Biochemist: The target is a bacterial DUF5655 domain-containing protein: MAKTDWKDELASFMDDLRVVDECKVEAPEKFKQFCEFVAESSFEGLSEELRNYGIKSKVRKEKGKSIGFEVNFPKSRVDNFHYLIRLPKNALDLKLRLLIRVRKNKKSQIEEKEVPFMKHIKPSEVLKLSKEELIQDVIKNYKRFIYEALIHPE

The starting minibinder is: MKSAAEVAREYREAGLDDDAEQALFFLEKAEERRRLAESASGSQRRRLRSTEEFLRRLAEGYLNR

Backbone model:
Amino acid sequence: MAKTDWKDELASFMDDLRVVDECKVEAPEKFKQFCEFVAESSFEGLSEELRNYGIKSKVRKEKGKSIGFEVNFPKSRVDNFHYLIRLPKNALDLKLRLLIRVRKNKKSQIEEKEVPFMKHIKPSEVLKLSKEELIQDVIKNYKRFIYEALIHPE
Amino acid sequence: MKSAAEVAREYREAGLDDDAEQALFFLEKAEERRRLAESASGSQRRRLRSTEEFLRRLAEGYLNR
């Protein structure tokens, strides 16, 4: 009985690890669908529209990990605004992360802020997010950056 | 004074807590293990109850982080 006690304990632990692996599949699978059906076309559509105003932007995709939107100020690539949606660092987490990264000029430090992506959208409902809602959130955050750069240029 | 369960339900009904949604995900899997354990015996029952407890602890951890 003593030998089987440690074997039973080990088997239970291995069952727990197997359950963890099952749980870790949910967010990556949902993220893949979100990128494919919502995010990529939204960012491409916004990029096309910004081109009409002479604003350069780019869609950036790291397969299976992140998708983002980058806007560059004219005349300087270091005046960037990045809106990056990515999988959480903890593989068990279901809520996607939003990383906002900004730099006002070459000499400014990069400022980063990471928040839950779309705070009021349940993780289970992220695929129901409309393209317009996503684009509006990008614009909202971009406008905030521009406003802050105007009142705090240094 | 409201119970902890009543407070949790009211917070959930507001629909504003990602950690509650996360906890529910683990609790649903834990409940599945509990039901399976009721019809199991021996070491299989013990392993299912262990996994159920593990999942409930994960849910509790997310509610408290």

None of these binders has been made or tested; structures and outcomes alike are predictions.

In L16D+R46W, binder Leu16 starts with no stable contact, while Arg46 forms a salt bridge with target Asp8. Is the interaction likely to be reinforced?

Structural biologist: Yes, likely reinforced, and this becomes the working design. Trp46 lies against target Thr4, Asp8, Glu9 and Ser12, and binder Ser50 gains a hydrogen bond to that serine. Position 16 stays off the interface, so the broad indole ring is the plausible cause, though the substitutions are not separated.

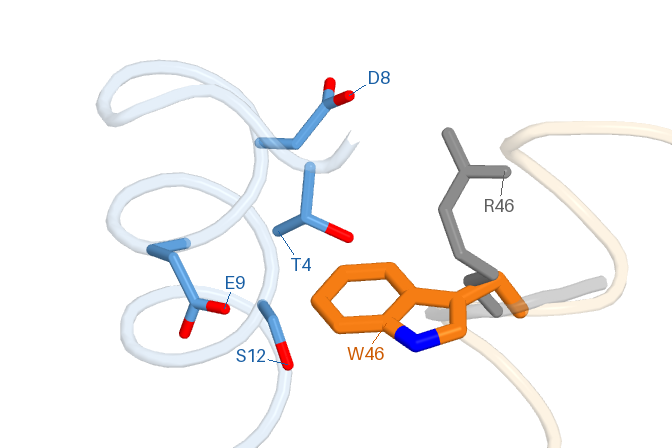
R46W beside target Thr4, Asp8, Glu9 and Ser12, with the old side chain gray, the new one orange and target residues blue. These views use one predicted model apiece and draw its polar contacts as dashes; the discussion ignores those that don't recur across predictions.

Biochemist: Binder Gln22 hydrogen-bonds to the backbone of target Leu92 and Leu94. Does Q22F+W46R, which also removes the tryptophan, make the binder stick better?

Structural biologist: No, predicted binding is far worse, with no reliable bound arrangement. Phenylalanine cannot make those hydrogen bonds, and losing the indole may compound the damage.

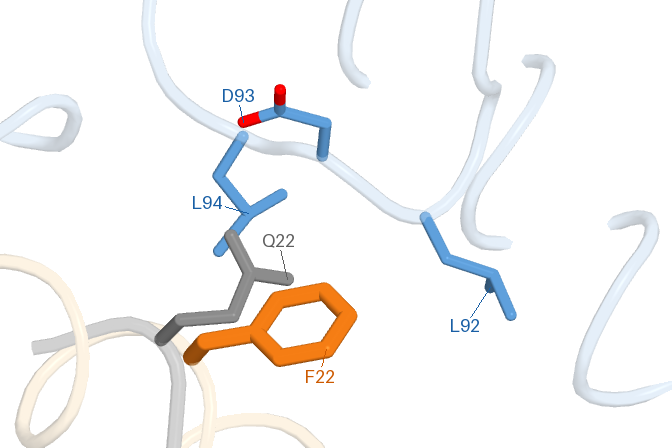
Q22F beside target Leu92, Asp93 and Leu94.

Biochemist: Q22H+K29M changes that glutamine and binder Lys29, which touches target Cys23. Is affinity expected to increase?

Structural biologist: No, a large decrease is expected, and the binder's placement is uncertain. Histidine can hydrogen-bond, but its ring may not reproduce the amide's geometry. Met29 could also contribute.

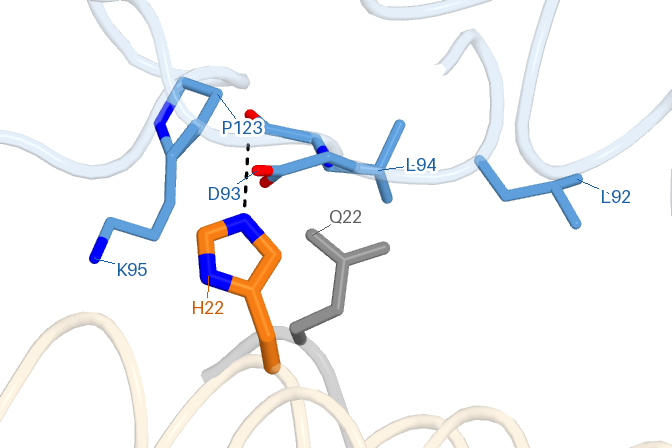
Q22H with target Leu92 through Lys95 and Pro123.

Biochemist: W46N+T51W replaces binder Trp46 and Thr51, which hydrogen-bonds to target Asp16 and touches Val19. Is that likely to strengthen the interaction?

Structural biologist: No, it is likely to be badly undermined, and no convincing complex emerges. Asparagine offers less surface at 46, while tryptophan may crowd the target helix at 51.

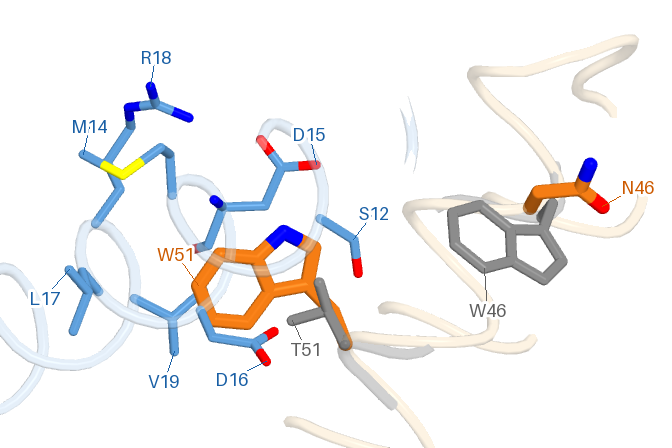
W46N+T51W overlaid on the earlier pose, with target Ser12 and Met14 through Val19.

Biochemist: Binder Glu21 touches target Lys122 and Pro123 and hydrogen-bonds to Ser124; binder Arg47 pairs with target Asp15. Does E21L+R47Y improve binding?

Structural biologist: No, modelled binding is much poorer, without a dependable structure to inspect. Both substitutions remove a charge near an oppositely charged target residue, which may explain it.

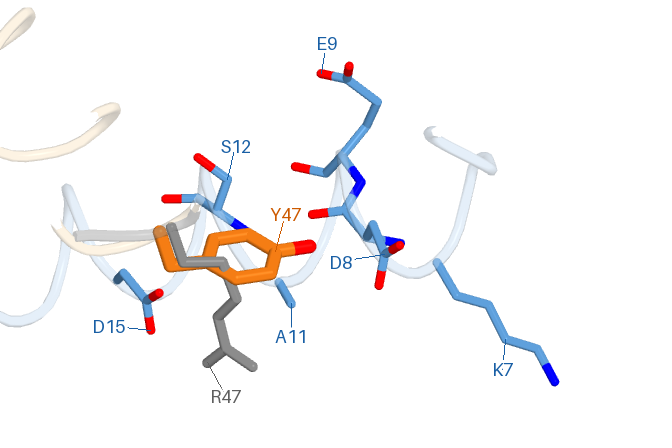
R47Y overlaid on the earlier pose, near target Asp8, Ala11, Ser12 and Asp15.

Biochemist: Q22F+Y62M alters binder Gln22 and Tyr62, which hydrogen-bonds to target Asn90 and Asp93. Should we expect higher affinity?

Structural biologist: No, a steep drop is expected, with the docking unresolved. Both original side chains hold the same target loop, and their nonpolar replacements probably leave its polar groups without partners.

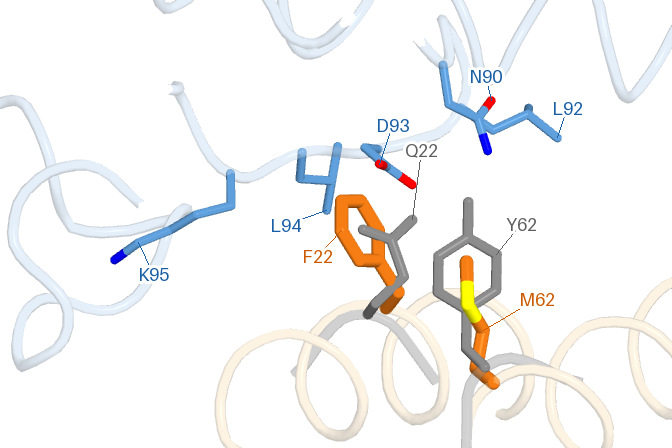
Q22F+Y62M overlaid on the earlier pose, with target Asn90 and Leu92 through Lys95.

Biochemist: Is Q22F+R47A likely to reinforce the interaction? It changes the binder's partners for that loop backbone and for target Asp15.

Structural biologist: No, it likely weakens it severely, leaving no trustworthy pose. Alanine cannot keep the salt bridge. Phe22 now fares badly in three pairings, which casts suspicion on it, although each companion substitution also removes contacts.

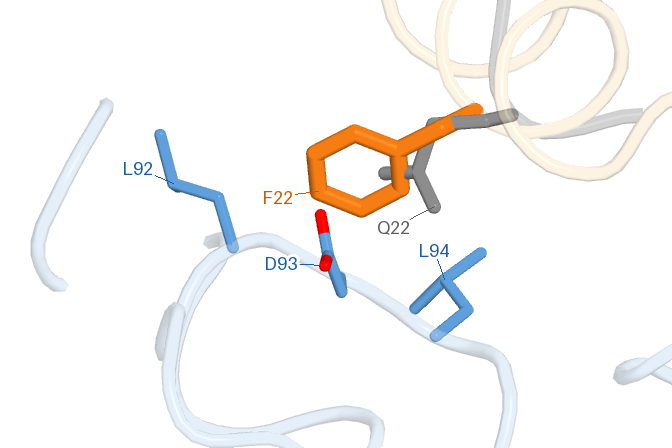
Q22F overlaid on the earlier pose, beside target Leu92, Asp93 and Leu94.

Biochemist: E21S+W46S puts serines where the binder meets target Lys122 to Ser124 and the patch around Asp8. Does it stick better?

Structural biologist: No, it is predicted to bind far worse, and its position is unclear. Serine is probably too short to cover either patch.

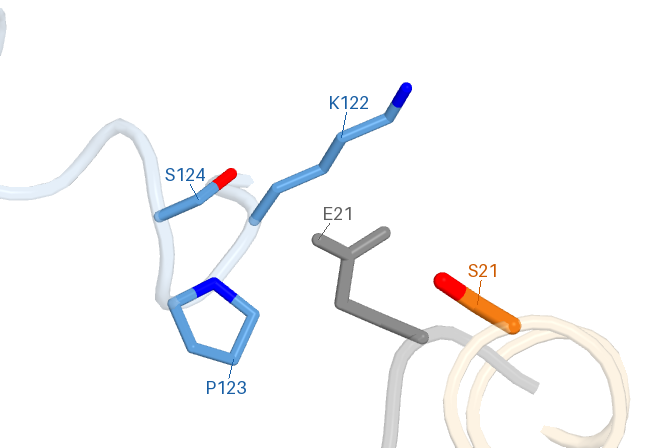
E21S overlaid on the earlier pose, with target Lys122, Pro123 and Ser124.

Biochemist: Binder Phe25 rests on target Cys23, Glu26 and Leu94, and binder Phe54 on target Asp16 and Val20. Is F25I+F54H expected to raise affinity?

Structural biologist: No, a large loss is expected, and the new contacts cannot be trusted. Branched isoleucine lacks the flat ring and histidine is more polar, so either might spoil the nonpolar packing.

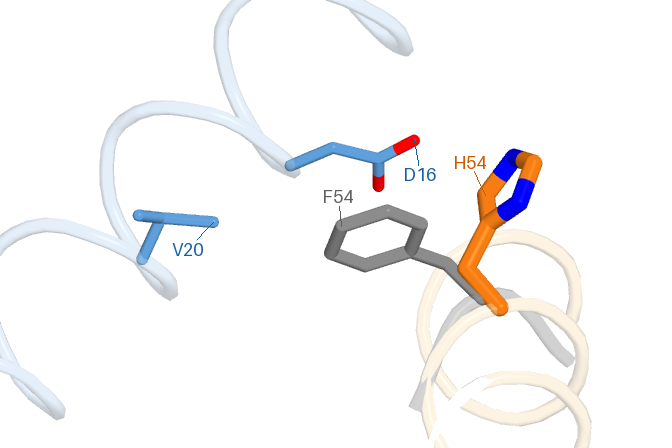
F54H overlaid on the earlier pose, beside target Asp16 and Val20.

Biochemist: R12A+Q22N replaces binder Arg12, which has no lasting target contact, and shortens Gln22 at the target loop. Is the interaction likely to be reinforced?

Structural biologist: Yes, likely reinforced, and both substitutions join the working design. Asn22 keeps the hydrogen bonds to the backbone of target Leu92 and Leu94. Binder Tyr62 gains one to the backbone of target Asp93 and loses one to Asn90. The shorter amide may seat the loop better, though Ala12 could help indirectly.

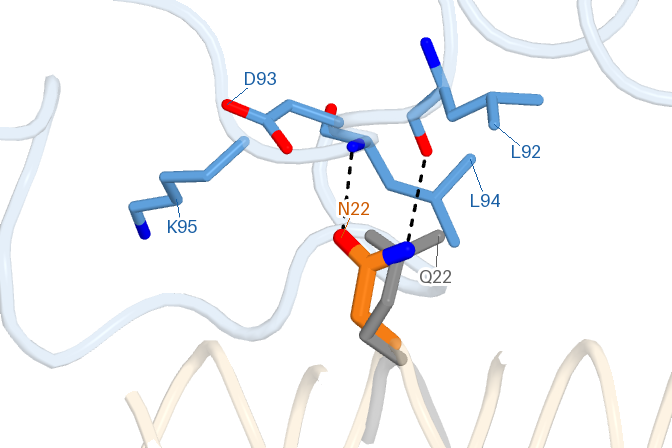
Q22N with target Leu92, Asp93, Leu94 and Lys95.

Biochemist: Binder Thr51 meets target Asp16 and Val19, and binder Arg65 forms a salt bridge with target Asp93. Does T51R+R65N tighten binding?

Structural biologist: No, computed binding is much worse, with no settled placement. Despite the acidic neighbours, arginine may be too bulky at 51, and Asn65 lacks the charge for a salt bridge.

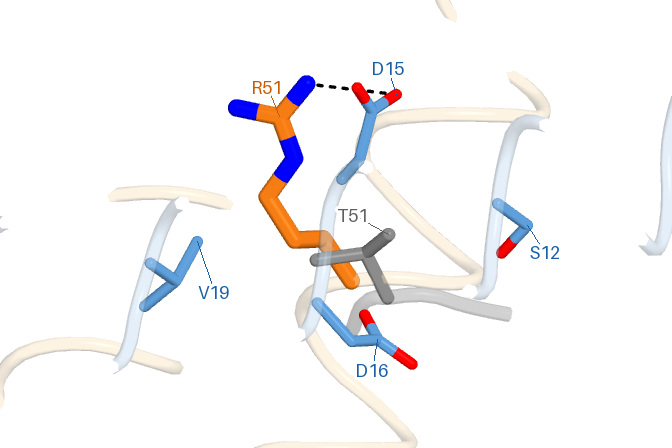
T51R among target Ser12, Asp15, Asp16 and Val19.

Biochemist: Neither binder Ser3 nor Arg45 consistently touches the target. Is S3T+R45A expected to increase affinity?

Structural biologist: No, essentially no change is expected, so the working design stays. The replacements make no regular contact either, which probably explains it.

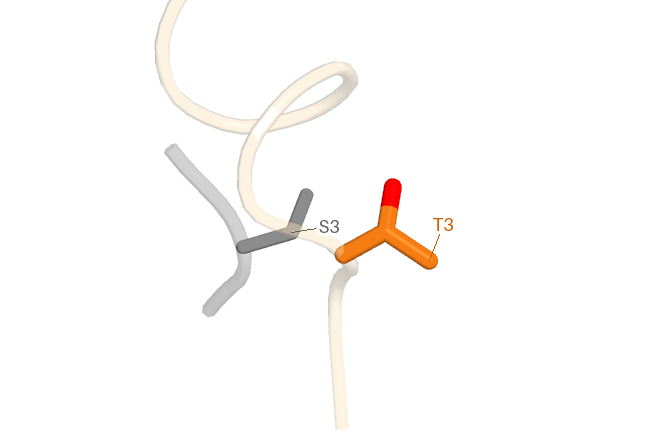
S3T with the old binder overlaid on the new pose and no target residue close enough to draw.

Biochemist: In A20V+S43V, binder Ala20 has no stable contact and Ser43 only grazes target Asp8. Is a stronger interaction likely?

Structural biologist: Yes, likely stronger, and both are carried forward. Val43 sits against target Asp8, while binder Val20 stays off the interface. Binder Phe54 adds contact with target Val19, although binder Ser50 loses its hydrogen bond to target Ser12. Valine's extra nonpolar surface may fill out the interface edge, but either substitution could contribute.

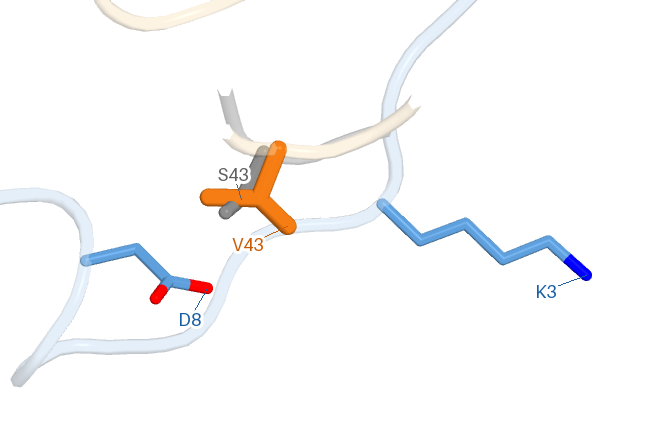
S43V beside target Lys3 and Asp8.

Biochemist: Binder Glu21 and Arg33 now form salt bridges with target Lys122 and Glu22, respectively. Does E21L+R33A make the binder stick better?

Structural biologist: No, predicted binding is far worse, and the binder shifts. Leu21 meets target Pro88 and Arg97, while Ala33 finds no steady partner. Binder Asn22 loses its hydrogen bond to target Leu92, and binder Asp18 its packing against target Lys95. Some new packing forms along that loop, but the salt bridges may be what keeps the binder aligned.

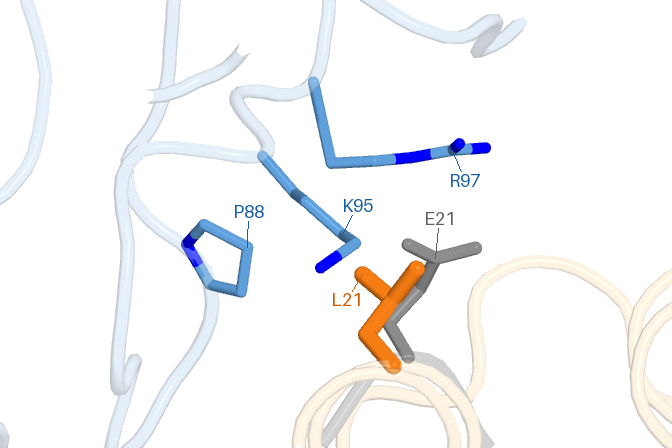
E21L with the old binder overlaid on the new pose, near target Pro88, Lys95 and Arg97.

Biochemist: Binder Gly42 just brushes target Ala2, and binder Trp46 still covers the patch around target Asp8. Should G42M+W46S raise affinity?

Structural biologist: No, a sharp decrease is expected, without a credible complex. Serine presumably gives up the indole's packing, and methionine may restrict a loop that glycine keeps flexible.

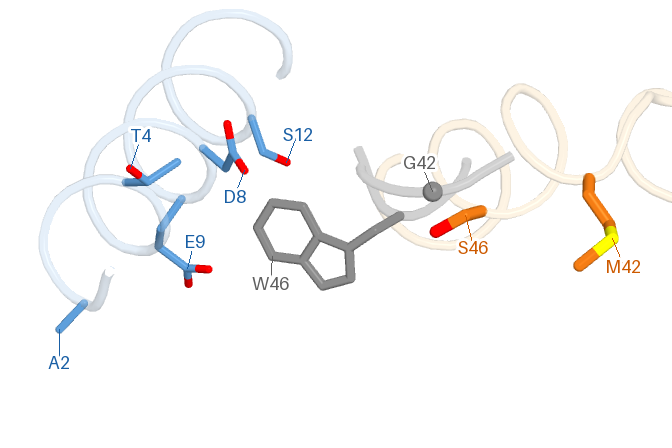
G42M+W46S with target Ala2, Thr4, Asp8, Glu9 and Ser12.

Biochemist: W46R+L55M changes that tryptophan and binder Leu55, which contacts target Val19. Is reinforcement likely?

Structural biologist: No, the interaction is likely to be greatly undermined, and its geometry is uncertain. Met55 may share the blame, but every variant removing Trp46 fares badly, suggesting that this patch, although acidic, favors a broad ring over a positive charge.

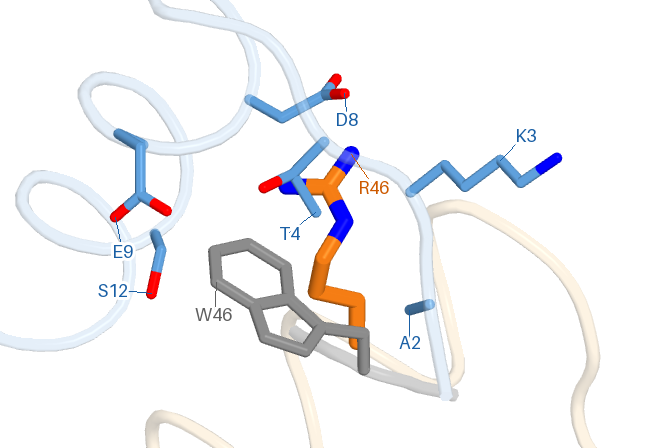
W46R overlaid on the earlier pose, near target Thr4, Asp8, Glu9 and Ser12.

Biochemist: Binder Asp19 has no persistent contact, while Val43 leans on target Asp8. Does D19F+V43N improve binding?

Structural biologist: No, modelled binding is much weaker. Asn43 only skims target Lys3 and Asp8, and Phe19 gains no partner. Binder Glu21 loses its salt bridge, and binder Trp46 and Tyr62 lose packing against target Thr4 and Leu92, respectively. A polar residue may suit 43 poorly, but local contacts do not explain the distant losses.

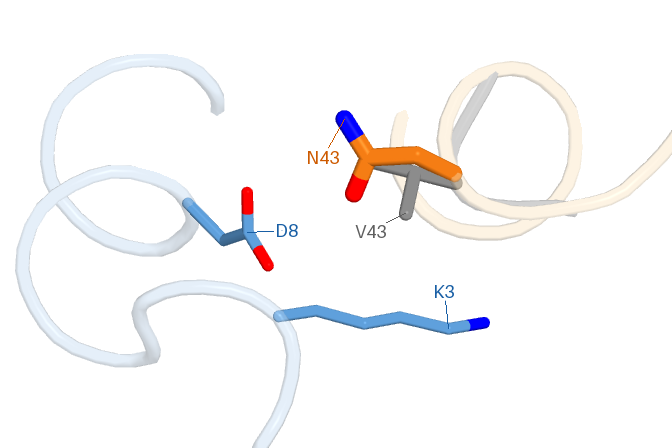
V43N beside target Lys3 and Asp8.

Biochemist: E21D+F25H alters the binder's contacts with target Lys122 and Pro123, and with Cys23, Glu26 and Leu94. Is an affinity increase expected?

Structural biologist: No, a large decrease is expected, with no well-defined pose. Aspartate keeps the charge but may lack the reach, and histidine may be too polar beside target Leu94.

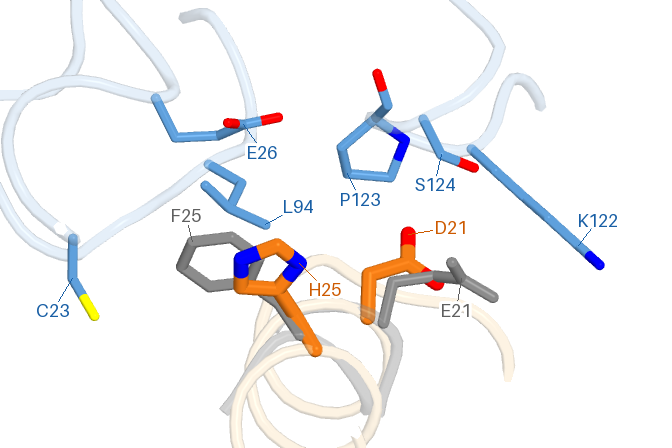
E21D+F25H overlaid on the earlier pose, with target Cys23, Glu26, Leu94 and Lys122 through Ser124.

Biochemist: Which design comes out best overall?

Structural biologist: The one carrying R12A+L16D+A20V+Q22N+S43V+R46W, which has a confidently modelled interface and is predicted to bind far better than the start: MKSAAEVAREYAEAGDDDDVENALFFLEKAEERRRLAESASGVQRWRLRSTEEFLRRLAEGYLNR

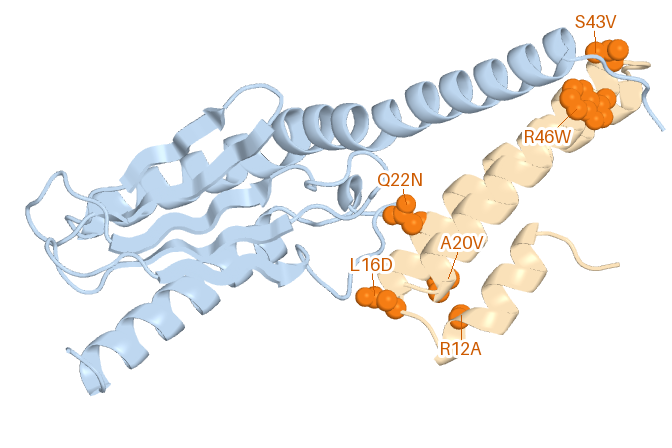
The final complex, with the target pale blue, the binder pale orange and side chains differing from the start as orange spheres.

Biochemist: What does this target want from a binder?

Structural biologist: On the binder's second helix, the predictions favor an amide at 22, asparagine in the best design, for the backbone of target Leu92 and Leu94. Phenylalanines at 25 and 26 cover target Cys23 and those leucines. Around them, binder Asp18, Glu21 and Arg33 pair with target Lys95, Lys122 and Glu22.

On the third helix, they favor valine at 43 and tryptophan at 46 near target Asp8, arginine at 47 for target Asp15, and compact threonine at 51 for target Asp16. Binder Phe54 and Leu55 supply nonpolar packing around target Val19, while binder Tyr62 and the terminal Arg65 hold target Asp93.

Because the substitutions come in pairs, individual preferences remain inferences. Still, the predictions argue against rings at 22, bulk at 51, replacing Trp46 or the phenylalanines at 25 and 54, and shortening or neutralizing the salt-bridge partners.